Q: The target is a PARP-type domain-containing protein from Gluconobacter, with this sequence: MGFYSEKLVTPRKRHLCDACLKFINPVETYLRAAGVSDGDFWSGAYHPDCREWEVKANREEHGYFSDDWTPLHELVTECDEVLNNAPKSVRDRFKPAGDPA

The starting binder is a nanobody, numbered sequentially along its chain: QVQLVESGGGVVQAGGSLRLSCAASGSKWRIYADAWYRQAPGNVRRLVAAIAVATQKANYEDSVRGRFTISRDNAENTVSLQMNSLKPEDTAIYYCNVHTVNTRTGPYQQSWGQGTQVTVSS

Predicted complex (target, then binder):
Amino acid sequence: MGFYSEKLVTPRKRHLCDACLKFINPVETYLRAAGVSDGDFWSGAYHPDCREWEVKANREEHGYFSDDWTPLHELVTECDEVLNNAPKSVRDRFKPAGDPA
Amino acid sequence: QVQLVESGGGVVQAGGSLRLSCAASGSKWRIYADAWYRQAPGNVRRLVAAIAVATQKANYEDSVRGRFTISRDNAENTVSLQMNSLKPEDTAIYYCNVHTVNTRTGPYQQSWGQGTQVTVSS
């Protein structure tokens, strides 16, 4: 039995975004996603824009009906178009210089 | 299930150094990120540093940037935290954390170590 849920959360503590691996700071709204895939429970924390782009990129790379999944930070190293086509807010988190505090 | 074994904690004088290690084993799923958290007495567990497996890029909380270095040995599946210029406020239980993905079925699980005590005395 598979399911998927999402919830926007305003955290009191710092979290790691599972898509870009940059910090989600306190008071930033973040997305908590959870579900069951192939009988296994999973959950992750995300910048909302990173998650939206990660889902879209995975559908394009693997097809809409595929269960295959590659985290966004890995997709951007494997395919330049994934990063080049991302929204600016997402692209900025992957820039090599001046990591925002 | 990923099994995590932390080591390297202890008591050290202010200004000293410690190196924490965390070896991961038994994972059915691929690890894509490692992190260290810490929990001071009476406080919540807080993210200290994280490293991406694929790129080796690291991120640090501001209070440790420049003093701590997270690193990963991909061949040994081990993450380390080199802690230099230690201060009494670094005193905490330090926890290793890994994020995993099943590339055939998707998403992520997190696993945690049991924690290792670091005490920095004046």
């Amino acid at each position: 039995m598979g399911f998927y849920s999402e919830k926007l959360v305003t955290p009191r503590k710092r979290h790691l975004c599972d898509a870009c691996l940059k910090f989600i700071n306190p008071v930033e709204t973040y997305l908590r996603a959870a579900g069951v895939s192939d009988g296994d429970f999973w959950s992750g924390a995300y910048h909302p824009d990173c998650r939206e782009w990660e889902v879209k990129a995975n559908r394009e790379e693997h097809g809409y009906f595929s269960d295959d999944w590659t985290p966004l930070h890995e997709l951007v190293t494997e395919c330049d178009e994934v990063l080049n086509n991302a929204p600016k807010s997402v692209r900025d988190r992957f820039k090599p210089a001046g990591d925002p505090a | 299930q990923v099994q995590l074994v932390e080591s390297g904690g202890g008591v050290v004088q202010a200004g000293g150094s410690l190196r924490l290690s965390c070896a991961a084993s038994g994972s059915k799923w691929r690890i894509y990120a490692d992190a260290w958290y810490r929990q001071a007495p009476g406080n919540v567990r807080r993210l200290v540093a994280a490293i991406a497996v694929a790129t080796q890029k690291a991120n640090y909380e501001d209070s440790v940037r420049g003093r701590f270095t997270i690193s990963r040995d991909n061949a040994e599946n081990t993450v380390s935290l080199q802690m230099n210029s230690l201060k009494p406020e670094d005193t905490a239980i330090y926890y290793c954390n890994v994020h995993t993905v099943n590339t055939r079925t998707g998403p992520y699980q997190q696993s945690w170590g049991q924690g290792t005590q670091v005490t920095v005395s004046s």

A: All structures and binding effects here are computed estimates that only experiments could confirm.

Q: Are R30K, Y32T and T105S predicted to let the binder engage the target more strongly?

A: No, far less strongly, so the start remains the running best. In CDR1, R30 forms a salt bridge with target E74, while Y32 hydrogen-bonds to target D18 and packs against L21, P71 and H73. T105, in CDR3, only grazes the target. The variant has no reliable pose, but losing the well-connected tyrosine is a plausible cause.

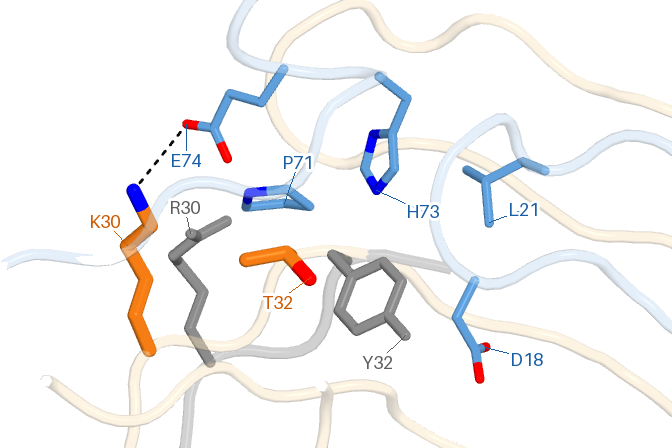
Y32T and R30K near target D18, L21, P71, H73 and E74, with old side chains gray, new ones orange and target residues blue. In every panel, a dashed line is a polar contact in that particular model; the text goes by what most predictions agree on, which may be fewer bonds.

Q: Would the H99R, P107G variant be expected to bind less well than the running best?

A: No, it is predicted to bind better and becomes the running best. Both mutations are in CDR3. Arginine keeps the histidine's packing on target L16 and turns its hydrogen bond with D18 into a salt bridge. Glycine gives up most of the proline's contact with target W42, which binder W29 now reaches. The charge pair may help, though neither mutation is tested alone.

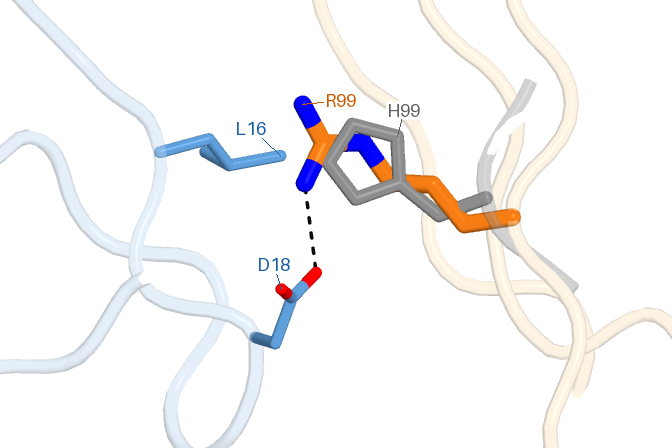
H99R beside target L16 and D18.

Q: How do A54K, Y108R and Q109R change predicted affinity?

A: They probably raise it, and all three carry forward. K54, in CDR2, adds a salt bridge to target E78. In CDR3, R108 replaces the tyrosine's hydrogen bond to target E54 with a salt bridge and keeps the backbone pairing with S43, though it loses contact with W69 and P71 and lies near the positive R51. R109 trades packing on target W42 for a salt bridge with D40. Together, the positive charges seem to suit this acidic surface.

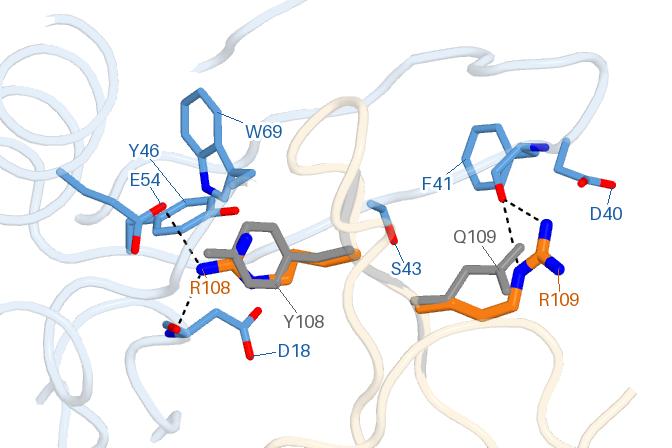
Y108R and Q109R among target D18, D40, F41, S43, Y46, E54 and W69.

Q: How does the R30H, K54G, R99M, G107M variant stack up against the running best on predicted binding?

A: Far behind it, with no dependable pose. It removes side chains that pair with target E74, E78 and D18, and adds bulk near target W42. The lost salt bridges are a likely explanation.

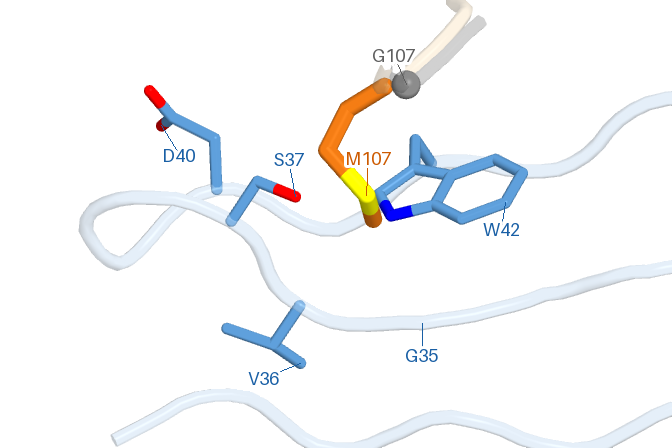
G107M, laid onto the earlier design's pose, near target G35, V36, S37, D40 and W42.

Q: Are R30H, R99A and R108Y expected to be affinity-enhancing or affinity-reducing?

A: Strongly reducing, and the pose is again uncertain. The three arginines pair with target E74, D18 and E54. Alanine and tyrosine are neutral, and histidine mostly so, making them poor substitutes in a salt bridge.

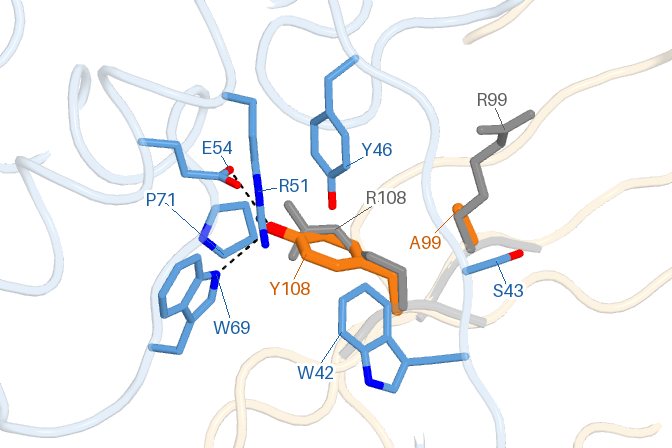
R108Y and R99A, with target W42, S43, Y46, R51, E54, W69 and P71.

Q: Will A52P, K57R, V101I and T105A strengthen predicted binding?

A: No, they weaken it greatly. In CDR2, P52 gains packing on target L21, while R57 only brushes the target. In CDR3, I101 rests on target P71 as valine does, but A105 loses the hydrogen bond to S37. Binder Y32 also stops packing on target D18 and L21. These modest shifts don't fully explain so large a drop.

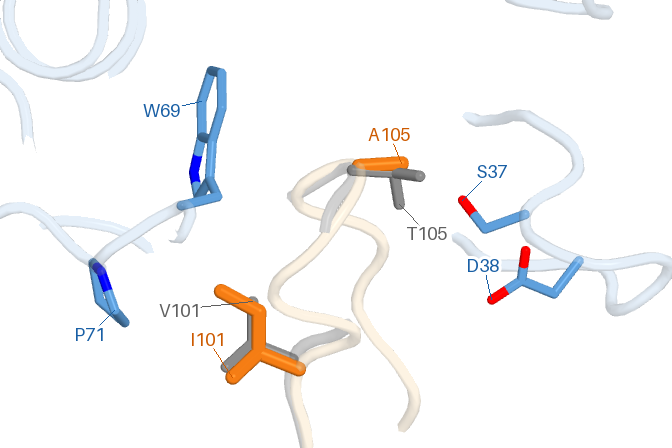
V101I and T105A near target S37, D38, W69 and P71.

Q: Would the A33V, K57S, R99V, G106L variant be predicted to bind less well than the running best?

A: Yes, much less well, and it cannot be placed with confidence. V99 cannot form the salt bridge with target D18. The variant also enlarges A33, in CDR1 against target L21, and G106, in CDR3 near target W69, so crowding may contribute. K57 has no stable contact to lose.

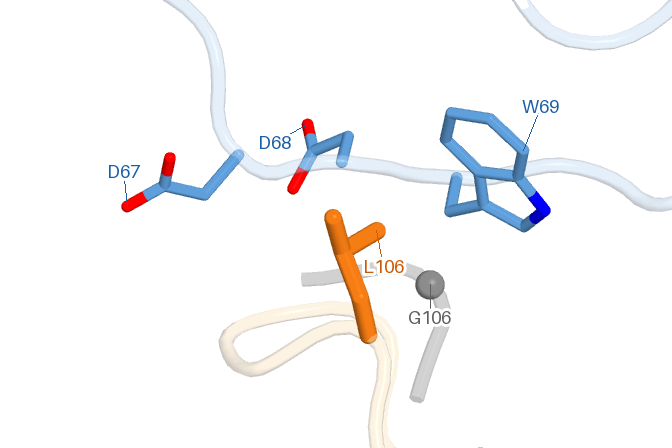
G106L beside target D67, D68 and W69.

Q: How do Y32N and T105R change predicted affinity?

A: They probably lower it sharply. N32 loses the hydrogen bond to target D18 and the ring's packing on D18, L21, P71 and H73. R105 loses the bond to target S37 and finds no salt bridge. New contacts elsewhere, including binder R104 with target D67, apparently fail to compensate.

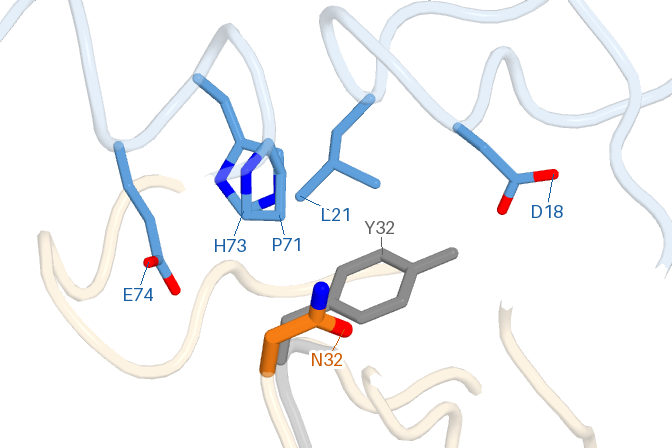
Y32N near target D18, L21, P71, H73 and E74.

Q: Where does the R30T, R104S, T105I, G107L variant stand against the running best in predicted binding?

A: Far behind. T30 loses the salt bridge to target E74, and S104, in CDR3, loses one to D38. Isoleucine has no hydroxyl to bond with target S37. L107 does pack on target W42, but that seems a poor exchange for the polar contacts.

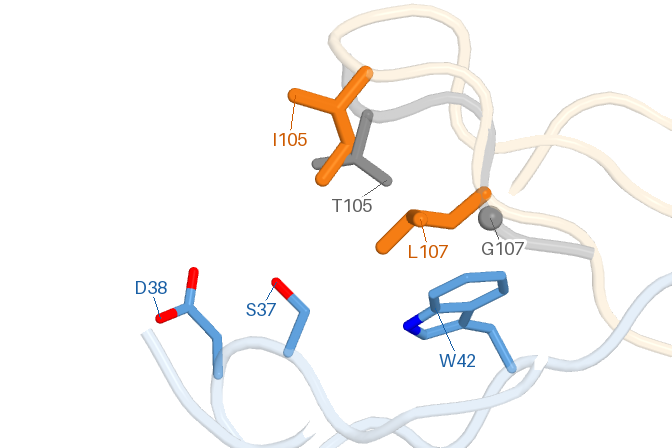
T105I and G107L near target S37, D38 and W42.

Q: Are A52S, K54A, T103S and T105N expected to enhance or reduce affinity?

A: They are expected to enhance it, and this variant becomes the running best. S52 adds a hydrogen bond to target H73. In CDR3, S103 keeps the packing on target D68 and backbone bond with W69, and N105 still bonds to S37. Binder R108 and R109 gain packing on target P71 and W42, while Y32 loses some. No single mutation can be credited, but returning to A54 shows that the salt bridge to target E78 is dispensable here.

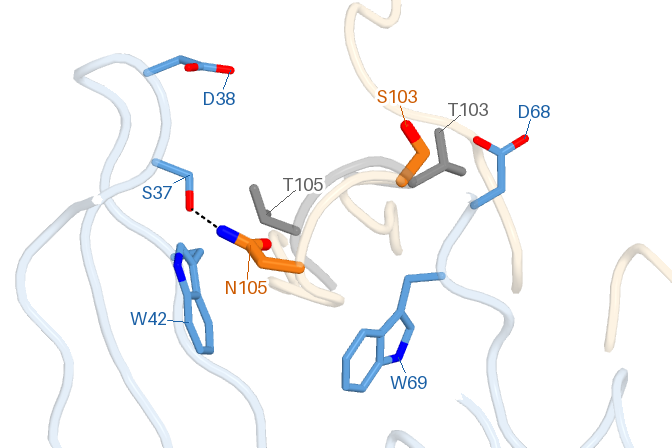
T103S and T105N near target S37, D38, W42, D68 and W69.

Q: Are S52G, R99L, S103H and G107L predicted to give a stronger hold on the target?

A: No, a far weaker one. G52 loses the hydrogen bond to target H73, and L99 scarcely reaches L16 or D18. H103 keeps the backbone bond with target W69, and L107 packs on Y4, W42 and S43. Once more, added packing doesn't seem to replace polar contacts.

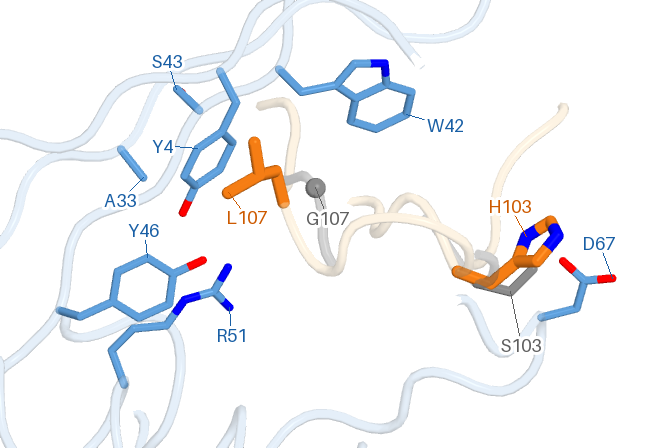
G107L and S103H among target Y4, A33, W42, S43, Y46, R51 and D67.

Q: Would the R99S, V101L, G106M, G107D variant be expected to bind less well than the running best?

A: Yes, far less well, with no trustworthy pose. Serine gives up the salt bridge with target D18, and leucine reshapes the contact with P71. Replacing both glycines may also restrict how CDR3 bends near target W42 and W69.

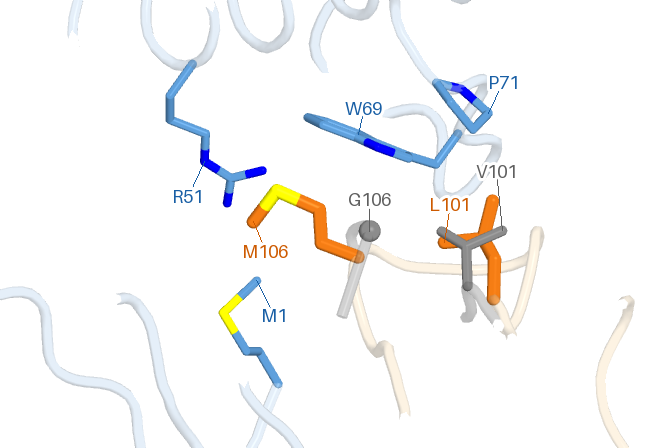
G106M and V101L, with target M1, R51, W69 and P71.

Q: What do R99G, V101F and N105T do to predicted affinity?

A: They probably lower it greatly. F101 extends the packing from target P71 to W69 and T70, but G99 loses both L16 and D18. T105 touches target S37 without the hydrogen bond. Since the preceding running best has T105, the other mutations are likelier causes.

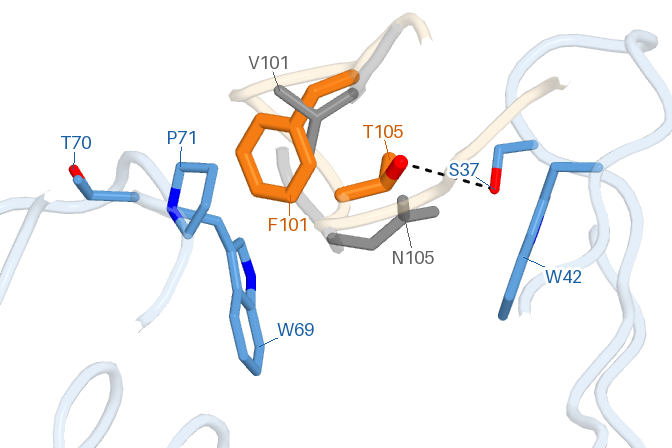
V101F and N105T near target S37, W42, W69, T70 and P71.

Q: How does the A33L, N59Y, S103R, N105F variant compare with the running best on predicted binding?

A: It falls far behind, and its pose is unresolved. Every side chain grows, which may crowd A33's site against target L21 and S103's against D68. Hydrogen bonds are also at stake: N59, in CDR2, bonds to the backbone of target L21, and N105 to S37.

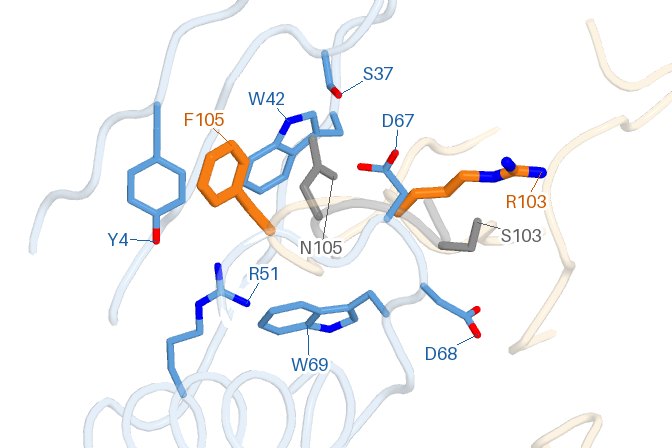
N105F and S103R among target Y4, S37, W42, R51, D67, D68 and W69.

Q: Are N102K, G106S and R109S expected to be affinity-enhancing or affinity-reducing?

A: Strongly reducing. In CDR3, K102 turns a glancing contact into salt bridges with target D38 and D40, and S106 packs on W69. But S109 loses the arginine's hold on target D40, F41 and W42, and binder W29 comes away from target S37 and W42. Where a positive charge sits may matter more than simply having one.

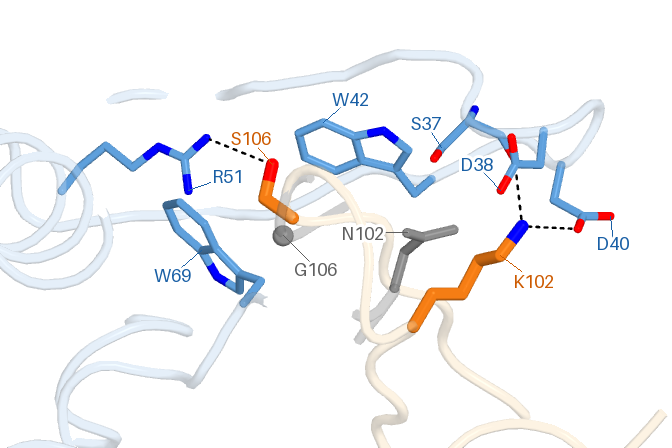
N102K and G106S near target S37, D38, D40, W42, R51 and W69.

Q: Will A54L and R108Y let the binder engage the target more strongly in the predictions?

A: No, far less strongly. L54 packs on target E74 just as alanine does. Y108 keeps the backbone pairing with target S43 and hydrogen-bonds to E54 and W69, but loses the E54 salt bridge and the contacts with D18. That points toward the arginine, though L54 cannot be excluded.

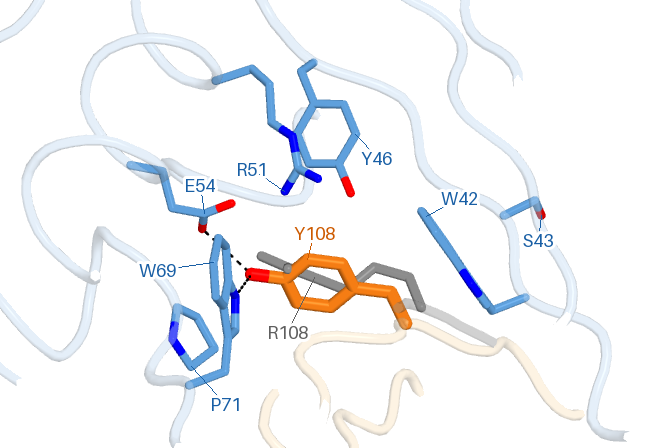
R108Y among target W42, S43, Y46, R51, E54, W69 and P71.

Q: Would the K28Q, N105S variant be predicted to bind less well than the running best?

A: No, about as well, and the running best stays. Serine preserves the hydrogen bond to target S37. Q28, in CDR1, loses a salt bridge with target D40, perhaps tolerably because binder R109 also pairs with it.

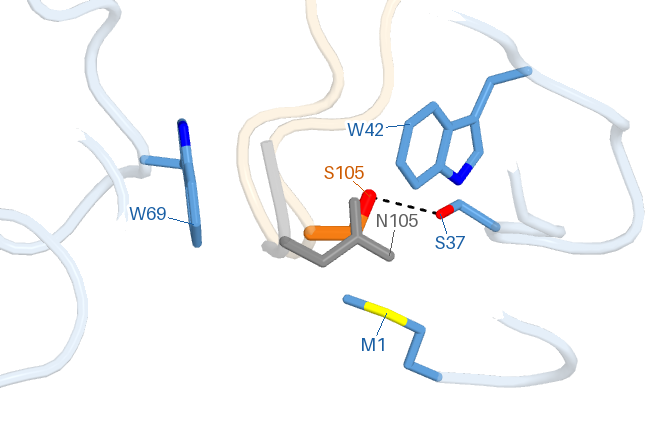
N105S near target M1, S37, W42 and W69.

Q: How do T55Q, S103H and G106L change predicted affinity?

A: They probably lower it steeply, leaving no convincing pose. T55, in CDR2, only skims target H73 and T77, while S103 and G106 lie by W69. Larger side chains may disturb the fit, but the cause is unclear.

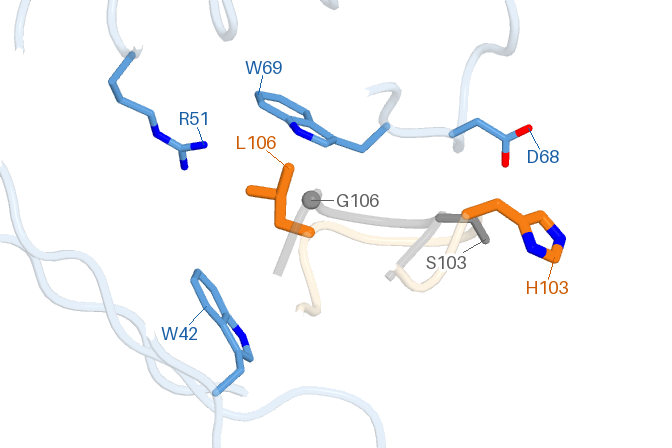
S103H and G106L near target W42, R51, D68 and W69.

Q: Which design is best overall?

A: The one carrying A52S, H99R, T103S, T105N, P107G, Y108R and Q109R. It has a confidently modelled interface and is predicted to bind far better than the start: QVQLVESGGGVVQAGGSLRLSCAASGSKWRIYADAWYRQAPGNVRRLVAAISVATQKANYEDSVRGRFTISRDNAENTVSLQMNSLKPEDTAIYYCNVRTVNSRNGGRRQSWGQGTQVTVSS

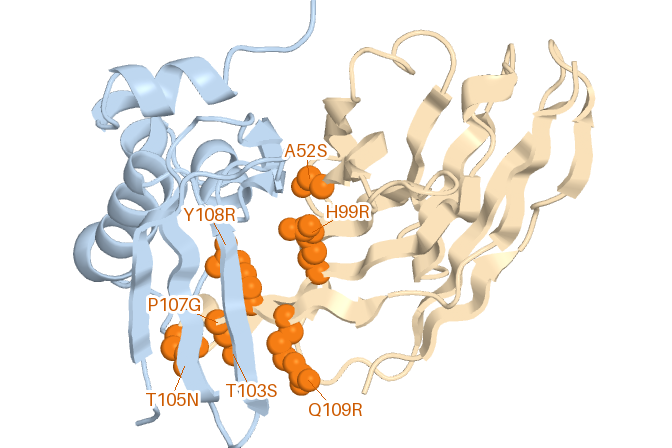
The final complex, with the target pale blue, the binder pale orange and side chains that differ from the start as orange spheres.

Q: What does this target want from a binder?

A: The predictions favor arginines at binder positions 30, 99, 108 and 109, facing target E74, D18, E54 and D40. They favor aromatic W29 against target W42 and Y32 between D18 and P71, with A33, L47, A50 and V101 packing on target L21, F23, L16 and P71. Small polar side chains suit the hydrogen bonds: S52 to target H73, N59 to the L21 backbone, and asparagine or serine at 105 to S37. A compact residue at 103 suits the backbone pairing with target W69.

Because the mutations come in groups, each preference is an inference. The predictions argue against removing those arginines, shrinking Y32, replacing glycines 106 and 107, or enlarging positions 33, 101 and 103. The lysine salt bridges from positions 28 and 54 appear optional, and extra packing is unlikely to make up for losing a central charge pair.